# Substitutions in a minibinder against a 2OG-Fe(II) oxygenase

The target is a 2OG-Fe(II) oxygenase from an Alphaproteobacteria bacterium.

Target sequence: MIARASTGMTRATVNNPLTGKAERVDSVRTNSQAQFPFAKLDVVMMLIKARMAAVSGIPVEGFEPPMVLHYAVGEEYRPHFDFFDLAVPGQAHIVAQAGQRVATFLVTLNDDFDGGETDFPRLNVRWRGKKGDALLFFNVDGANRPDPKTLHAGLPPTRGEKWLLSQWIRRPR

Starting binder sequence: MDERLAALRRILFPGPEDHHPIVVLRAEPDAITVRPGYLDRDGDSPAVRVTYAEFREEFRERLAR

This is the structural model for those sequences.
């Protein structure tokens, strides 16, 4: 997993709130990411997706392509939401095309680093798992409304490097 | 009747005033340990160990609501 992702790493992007298109914005994200399109899945990625599908109950087709995230010392992902805000131009289009991101799995791929927590400032939660642990959070509440308590950040590692797998899950059809 | 499934439901379906959107999972070959996502010590917030099928069913229900 990590070795394969290292050959495909690019600077991470964020969605432009006016157009809904992904853009690089270094002031928001300084980490790196690699997206694995379905045509490039290998056995390791398929086993990880099968575990996530077994946990989630959503068919693999409902998962976005997973992303491997990498943080060197000092790199970060500033506070953001994973859900799309229908009041923002461009984001409503994304939801209409493929559904809202109702849940996020973050899978810890290594734990030989210091710092680098996932921080939820509105919930007073800071999380760093052991290798193989996952954090699951629901981007919508029980009334299917985007939940702003899920504002979160990837804090910078202070020693070592951090590898996560991020899996966004769209509303089942 | 099953206390494990009741505990899982309390984690995935919190009360209306105590919505906790964060859940921590440790997946094993035949089971998943599930707990609320508190990073500070929570004392009495117990982890529950369930099968993949049990977790999948409750998670699917949570997403459908």
């Amino acid at each position: 997993m990590i070795a394969r992702a290292s050959t495909g790493m690019t600077r991470a992007t964020v969605n432009n709130p006016l157009t809904g298109k992904a853009e690089r914005v270094d002031s928001v994200r300084t980490n790196s990411q690699a997206q694995f399109p379905f045509a490039k899945l290998d056995v390791v990625m398929m086993l990880i997706k099968a575990r996530m599908a077994a946990v989630s109950g959503i068919p693999v087709e409902g998962f976005e392509p997973p992303m491997v995230l990498h943080y060197a010392v000092g790199e970060e992902y500033r506070p953001h939401f994973d859900f799309f805000d229908l009041a923002v131009p461009g984001q409503a289009h994304i939801v209409a095309q493929a559904g809202q991101r109702v849940a996020t799995f973050l899978v810890t791929l290594n734990d030989d680093f210091d710092g680098g927590e996932t921080d939820f400032p509105r919930l007073n939660v800071r999380w760093r798992g052991k290798k193989g642990d996952a954090l699951l959070f629901f981007n919508v509440d029980g009334a299917n409304r985007p939940d702003p308590k899920t504002l979160h950040a990837g804090l910078p590692p202070t020693r070592g490097e951090k590898w996560l797998l991020s899996q966004w899950i769209r509303r089942p059809r | 009747m099953d206390e494990r499934l009741a505990a899982l439901r309390r984690i995935l379906f919190p009360g209306p005033e105590d919505h906790h959107p964060i859940v921590v999972l440790r997946a094993e070959p035949d089971a998943i340990t599930v707990r609320p996502g508190y990073l500070d010590r929570d004392g009495d917030s117990p982890a529950v160990r369930v099968t993949y099928a049990e977790f999948r069913e409750e998670f699917r229900e949570r997403l459908a609501r």

All structures and changes in binding described here are computed predictions, not laboratory measurements.

## Helix 2 and its neighbours at the hydrophobic surface

Step 1 applies I22W, I32V and F59Q to the starting binder, which is the initial reference, and predicted affinity decreases sharply. F59, in binder helix 2, originally rests against target S56, F105, L136 and F138. Glutamine exchanges this mostly nonpolar packing for hydrogen bonds to the backbone of target V55 and S56. In binder strand 1, W22 leaves the target patch of F120, L123, V125 and L135 for L136 and F138, while V32 in strand 2 only grazes target V55. The binder shifts, and lost hydrophobic packing is a plausible cause, although no substitution is isolated.

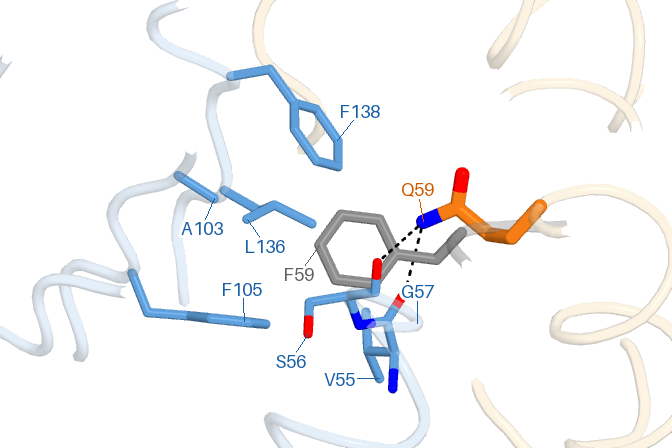
F59Q near target V55, S56, F105, L136 and F138, with the old side chain in gray, the new one in orange and target residues in blue. Dashes in these pictures mark polar contacts in a single prediction; the text goes by what most predictions agree on, which may be fewer bonds.

Step 2 combines R26K, V50L and F59L, and ranks lower than the reference. Leucine is nonpolar but smaller than phenylalanine, and retains only target F138 as a partner. K26 loses the salt bridge to target D133, and binder position 50 makes no stable contact in either form. The pose changes, and a new salt bridge from binder E17 to target K149 apparently does not make up for the losses.

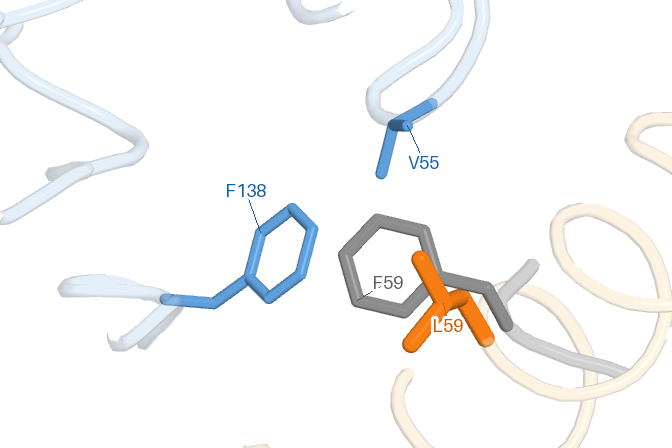
F59L with target V55 and F138, the old binder superimposed on the new pose.

With L12Y, E28L and F59H in step 3, computed binding goes down. Y12 in binder helix 1 keeps target F138, adds L136 and hydrogen-bonds to the V55 backbone. H59, however, merely brushes target G57, and L28 loses a marginal contact with target R51. The binder moves, and its R62 and L63 separate from target F138 and V102, respectively. These steps suggest that F59 matters, though each replacement comes with other substitutions.

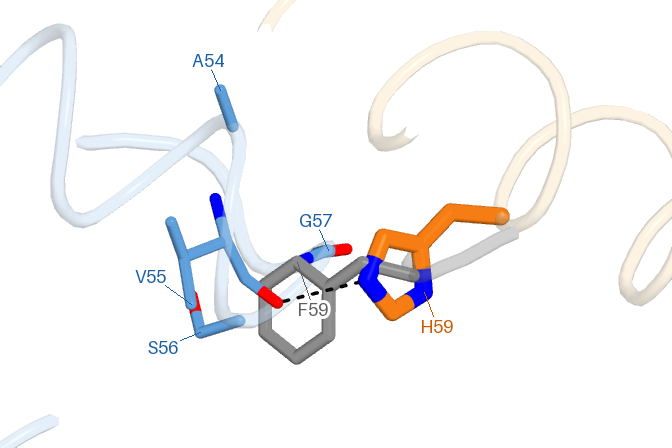
F59H beside target A54 to G57, the old binder superimposed on the new pose.

Step 4, comprising L12V, F55M and L63N, comes out far behind in the prediction. The shorter V12 no longer reaches target F138, whereas M55 still lies against target V55. Near the end of helix 2, N63 gives up target V102 and F138 for a faint contact with G142, and the pose shifts. Withdrawing both leucines from the target's F138 ring may explain the result.

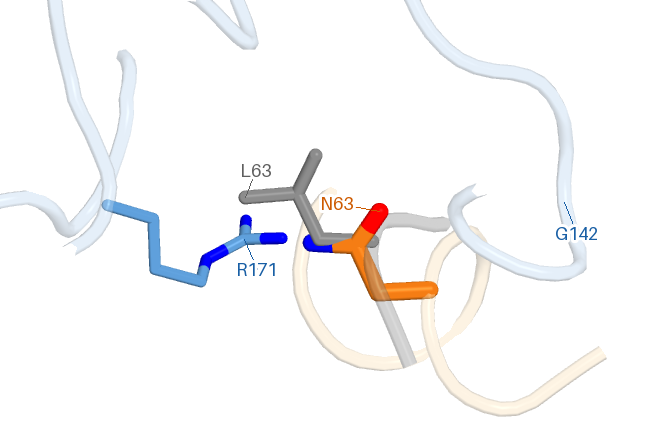
L63N with target G142 and R171, the old binder superimposed on the new pose.

## Strand 1, its preceding loop and the end of helix 2

Step 5 introduces L25R, R26Y and E28D, and predicted affinity is essentially unchanged. Position 25 loses its packing with target F105 and its backbone hydrogen bond to A134, but the new arginine takes over the salt bridge to target D133, despite nearby K130. Y26 settles against target R51, and D28 has no lasting contact. Gains and losses seem to cancel, and the starting binder remains the reference.

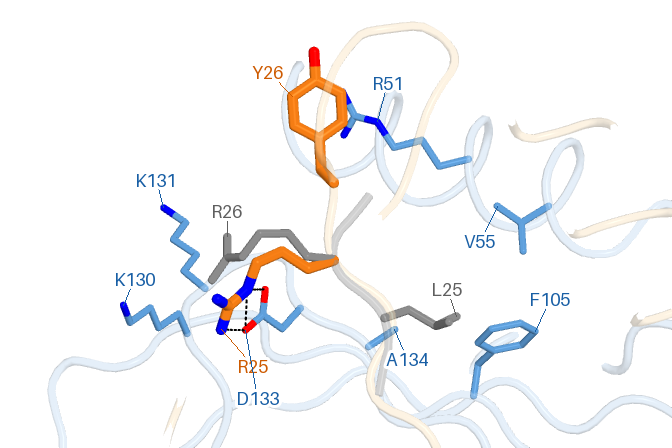
L25R and R26Y among target R51, F105, K130, D133 and A134.

Step 6 makes L63N alone, and the variant is predicted to bind more weakly. Asparagine again leaves target V102 and F138, lying loosely by D141 and G142. As the binder repositions, its L12 loses target F138 and its F59 loses target L136. A small polar amide appears poorly suited to this nonpolar site. The larger drop in step 4 suggests an additional cost from L12V, F55M or both.

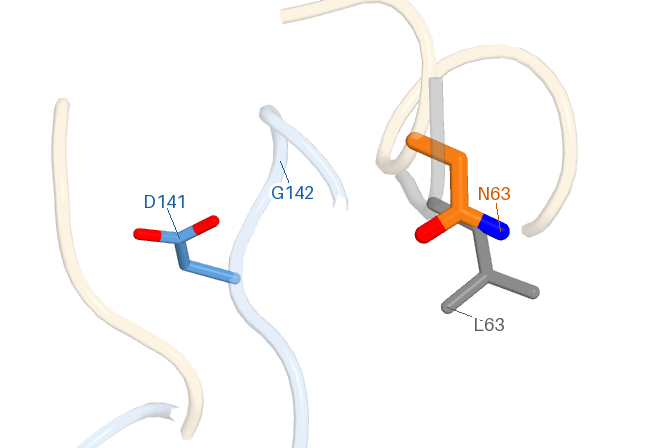
L63N near target D141 and G142, the old binder superimposed on the new pose.

In step 7, I22V, V24L and R56A together increase predicted affinity. V22 keeps target F120 and L135 while releasing L123 and V125. V24 only skims target W127 and L135, but the longer leucine packs against both. A56 loses the arginine's contact with target G57, and binder L63 parts from target V102. Fuller nonpolar packing at position 24 is a reasonable explanation, though it is not tested separately. This variant becomes the reference.

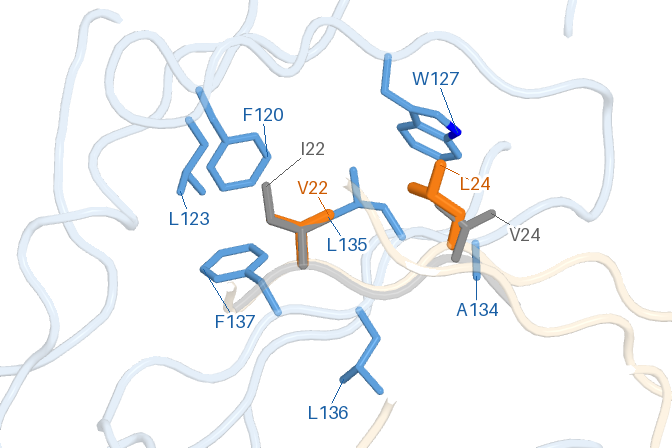
I22V and V24L against target F120, L123, W127 and L135.

Step 8 adds H20I, P21Y and L24M, and ranks lower than the new reference. In the loop before strand 1, H20 and P21 both lie against target L123, and P21 also meets target T150 and forms a backbone hydrogen bond with F138. I20 and Y21 lose these interactions, and M24 keeps target W127 but not L135. Proline's constrained backbone may help hold this loop in position.

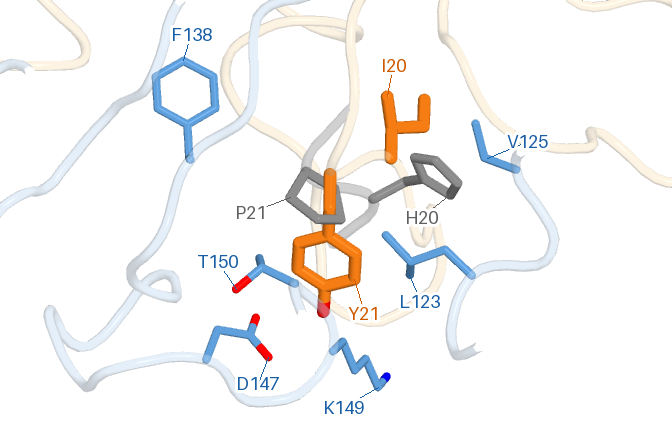
P21Y and H20I near target L123, F138, D147 and T150.

For I32P, A56P and R65I in step 9, computed binding goes down steeply. In the reference, I32 has no stable contact, A56 grazes target R51 and V55, and R65 grazes target R171. The variant cannot be placed reliably on the target, so contacts do not explain the result. Proline lacks a backbone amide hydrogen and could disrupt strand 2 or helix 2.

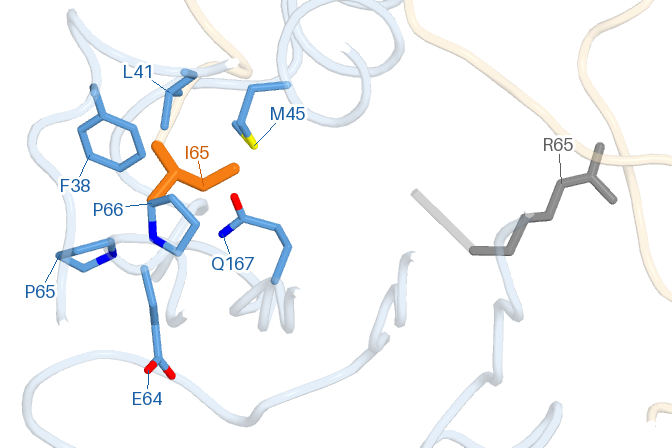
R65I with target F38, L41, M45 and P65, the variant superimposed on the earlier design's pose.

Step 10 makes the single substitution L63I, which is predicted to bind more tightly. Leucine contacts target F138, whereas isoleucine sits against target V102 and P172, and both form a backbone hydrogen bond to target R171. Taken with L63N, this suggests that the site prefers a nonpolar side chain and that isoleucine's branching fits it better. I63 is carried forward into the reference.

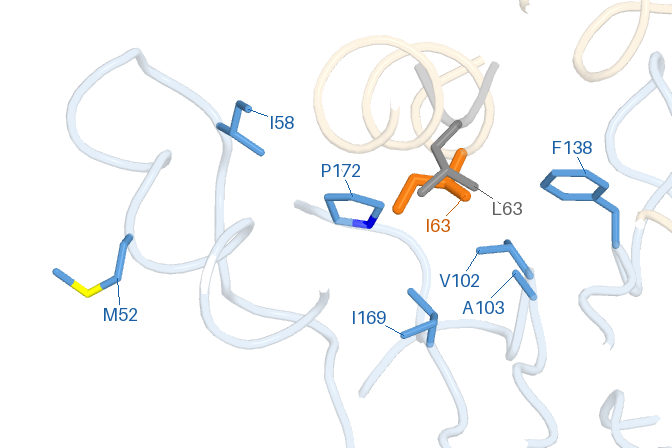
L63I among target I58, V102, F138 and P172.

V23Y, in step 11, comes out far behind in the prediction. The backbone hydrogen bond to target L136 survives, but side-chain packing moves from L136 to F138. Binder L12, F55 and F59 lose target F138, F105 and I169, respectively, although new contacts form elsewhere. The bulky ring probably crowds the surface where the strand and helices meet.

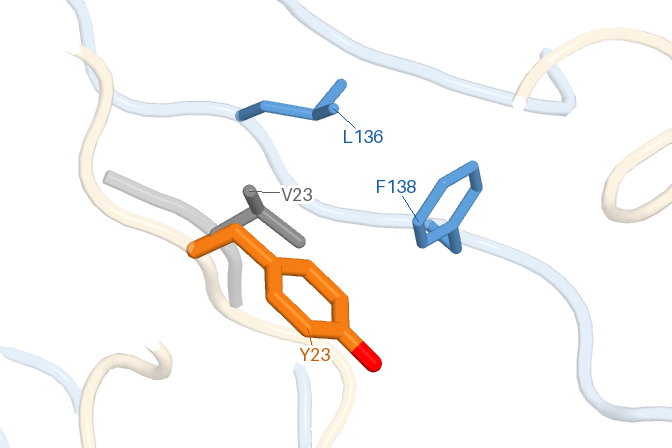
V23Y beside target L136 and F138.

Step 12 introduces A64V, and predicted affinity decreases greatly. A64, at the end of helix 2, is only in glancing contact with target R171. In the variant the binder moves, and V64 makes a backbone hydrogen bond to target K49. Binder L12 and F13 now engage target L47, A50 and R51, while binder V23 and L25 lose their packing with target L136 and F105. The local contacts do not reveal why so small a substitution has this effect.

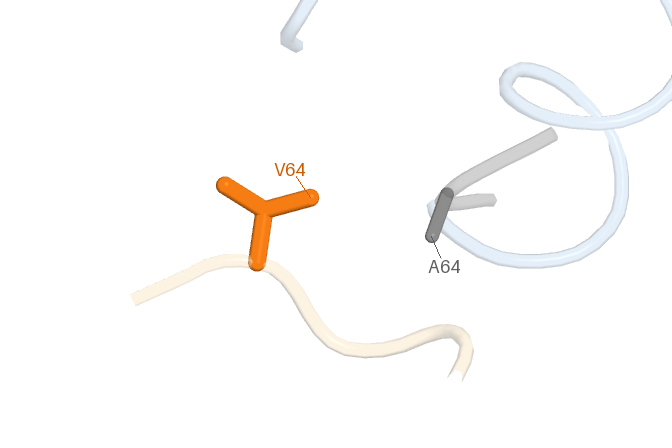
A64V, with the old binder superimposed on the new pose and no target residue near enough to draw.

Step 13, E28K, ranks about level with the reference and is not retained. E28 has only a tenuous contact with target D42, and lysine forms no stable interaction. The position seems too peripheral for a charge reversal to matter.

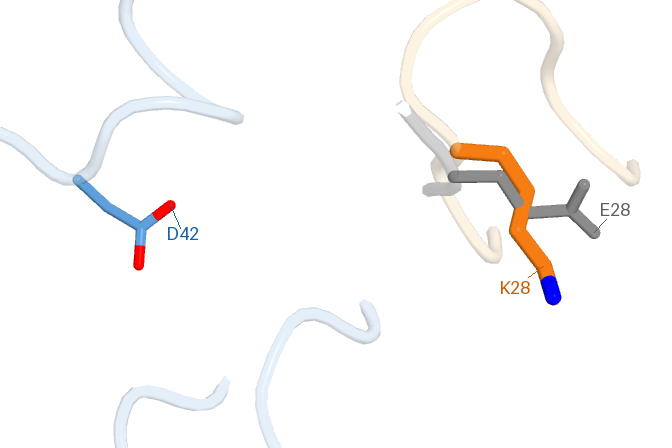
E28K with target D42.

Step 14 combines L25M, R26K and R60K, and the variant is predicted to bind much more weakly. M25 preserves the leucine's contacts and adds target L47 and L136, and K26 keeps the salt bridge to target D133. K60, however, loses the arginine's packing against target I58 and P59. The pose shifts, with helix 1 again meeting target L47 and A50, while binder L12, V23 and F55 lose their packing with target F138, L136 and F105. This wider rearrangement appears to outweigh the local gains, but cannot be assigned to one substitution.

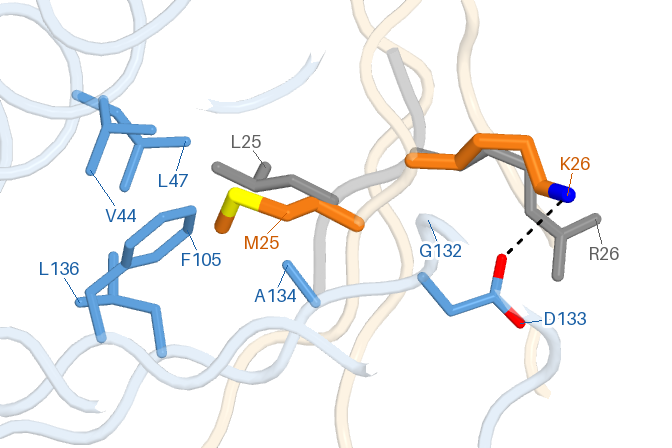
L25M and R26K near target L47, F105, D133 and L136, the old binder superimposed on the new pose.

## The rim of the interface and the outer loops

With H19D, A27P and A53E in step 15, computed binding goes up. A53 in helix 2 has no stable partner, whereas the longer, negatively charged glutamate forms a salt bridge with target R51 and lies against V55. Further along the helix, binder R60 and I63 gain target G57 and I58. D19 leaves target D141 and approaches the like-charged D147, and P27 trades target D42 for faint contacts around D133. E53 is the most plausible contributor on chemical grounds, but is not isolated. All three substitutions enter the reference.

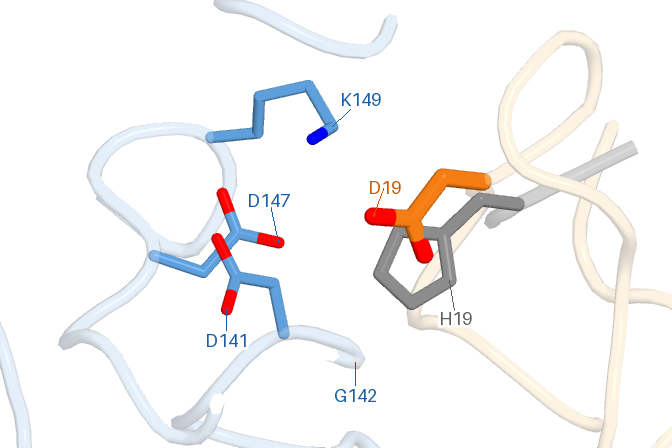
H19D near target D141, G142, D147 and K149.

Step 16, P29Q, leaves predicted affinity about the same and is not adopted. This loop proline only brushes target R51, and glutamine finds no regular partner, so little changes at the interface.

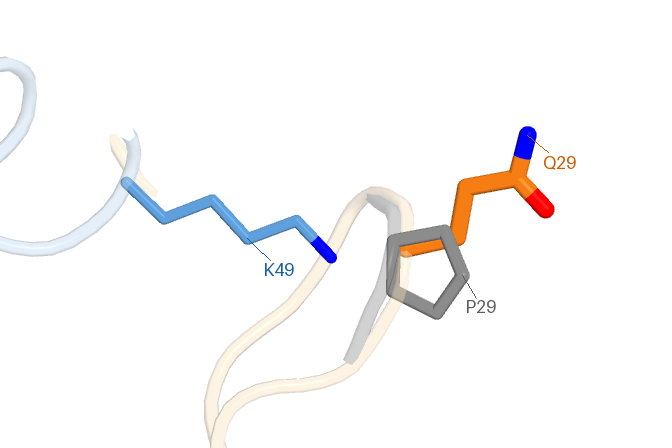
P29Q with target K49.

In step 17, L39G comes out roughly even in the prediction, and the reference stands. Neither residue makes a persistent target contact from this loop, which is consistent with the side chain being dispensable for modelled binding.

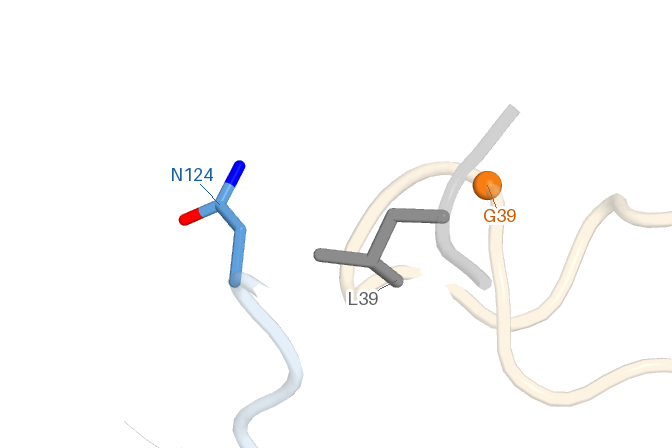
L39G with target N124.

## The interface as a whole

The best design overall is that of step 15, which ranks far higher than the starting binder in the prediction. It carries H19D, I22V, V24L, A27P, A53E, R56A and L63I, and its interface is modelled with confidence.

Final binder sequence: MDERLAALRRILFPGPEDDHPVVLLRPEPDAITVRPGYLDRDGDSPAVRVTYEEFAEEFRERIAR

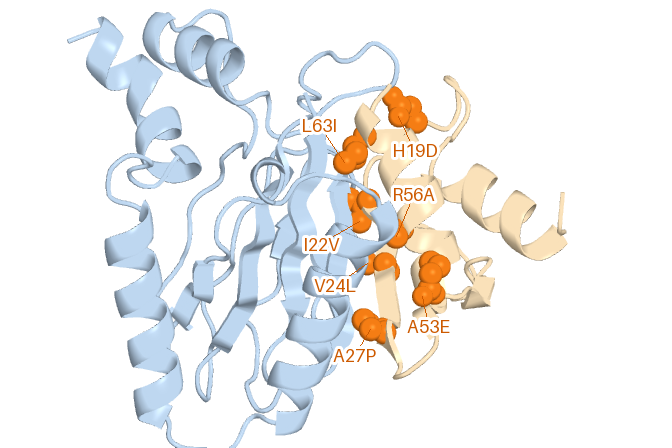
The whole final complex, with the target in pale blue, the binder in pale orange and side chains that differ from the start as orange spheres.

The predictions favor a binder whose loop and first strand pair with the target backbone, through P21 to target F138, V23 to L136 and L25 to A134. Along this stretch they favor histidine and proline at positions 20 and 21, and compact aliphatic side chains after them: V22 against target F120 and L135, V23 against L136, and L24 against W127 and L135. A nearby arginine complements target D133.

On helix 2, the predictions favor phenylalanine at position 59 over target A103, F105, L136, F138 and I169, and isoleucine at position 63 among target I58, V102, F138 and P172. Binder L12 helps cover target F138 from helix 1. Glutamate at position 53, facing target R51, and arginine at position 60, beside target S56 and G57, also appear useful, although that evidence comes from combined substitutions.

The clearest things to avoid are tyrosine at binder position 23, asparagine at 63 and valine at 64, each of which lowers predicted affinity by itself. Combined substitutions also argue against replacing F59 or P21, and against placing proline within strand 2 or helix 2. Positions 28, 29 and 39 tolerate the single substitutions tried, whereas every variant that shifts the binder's pose ranks lower in the prediction, even when it gains new contacts.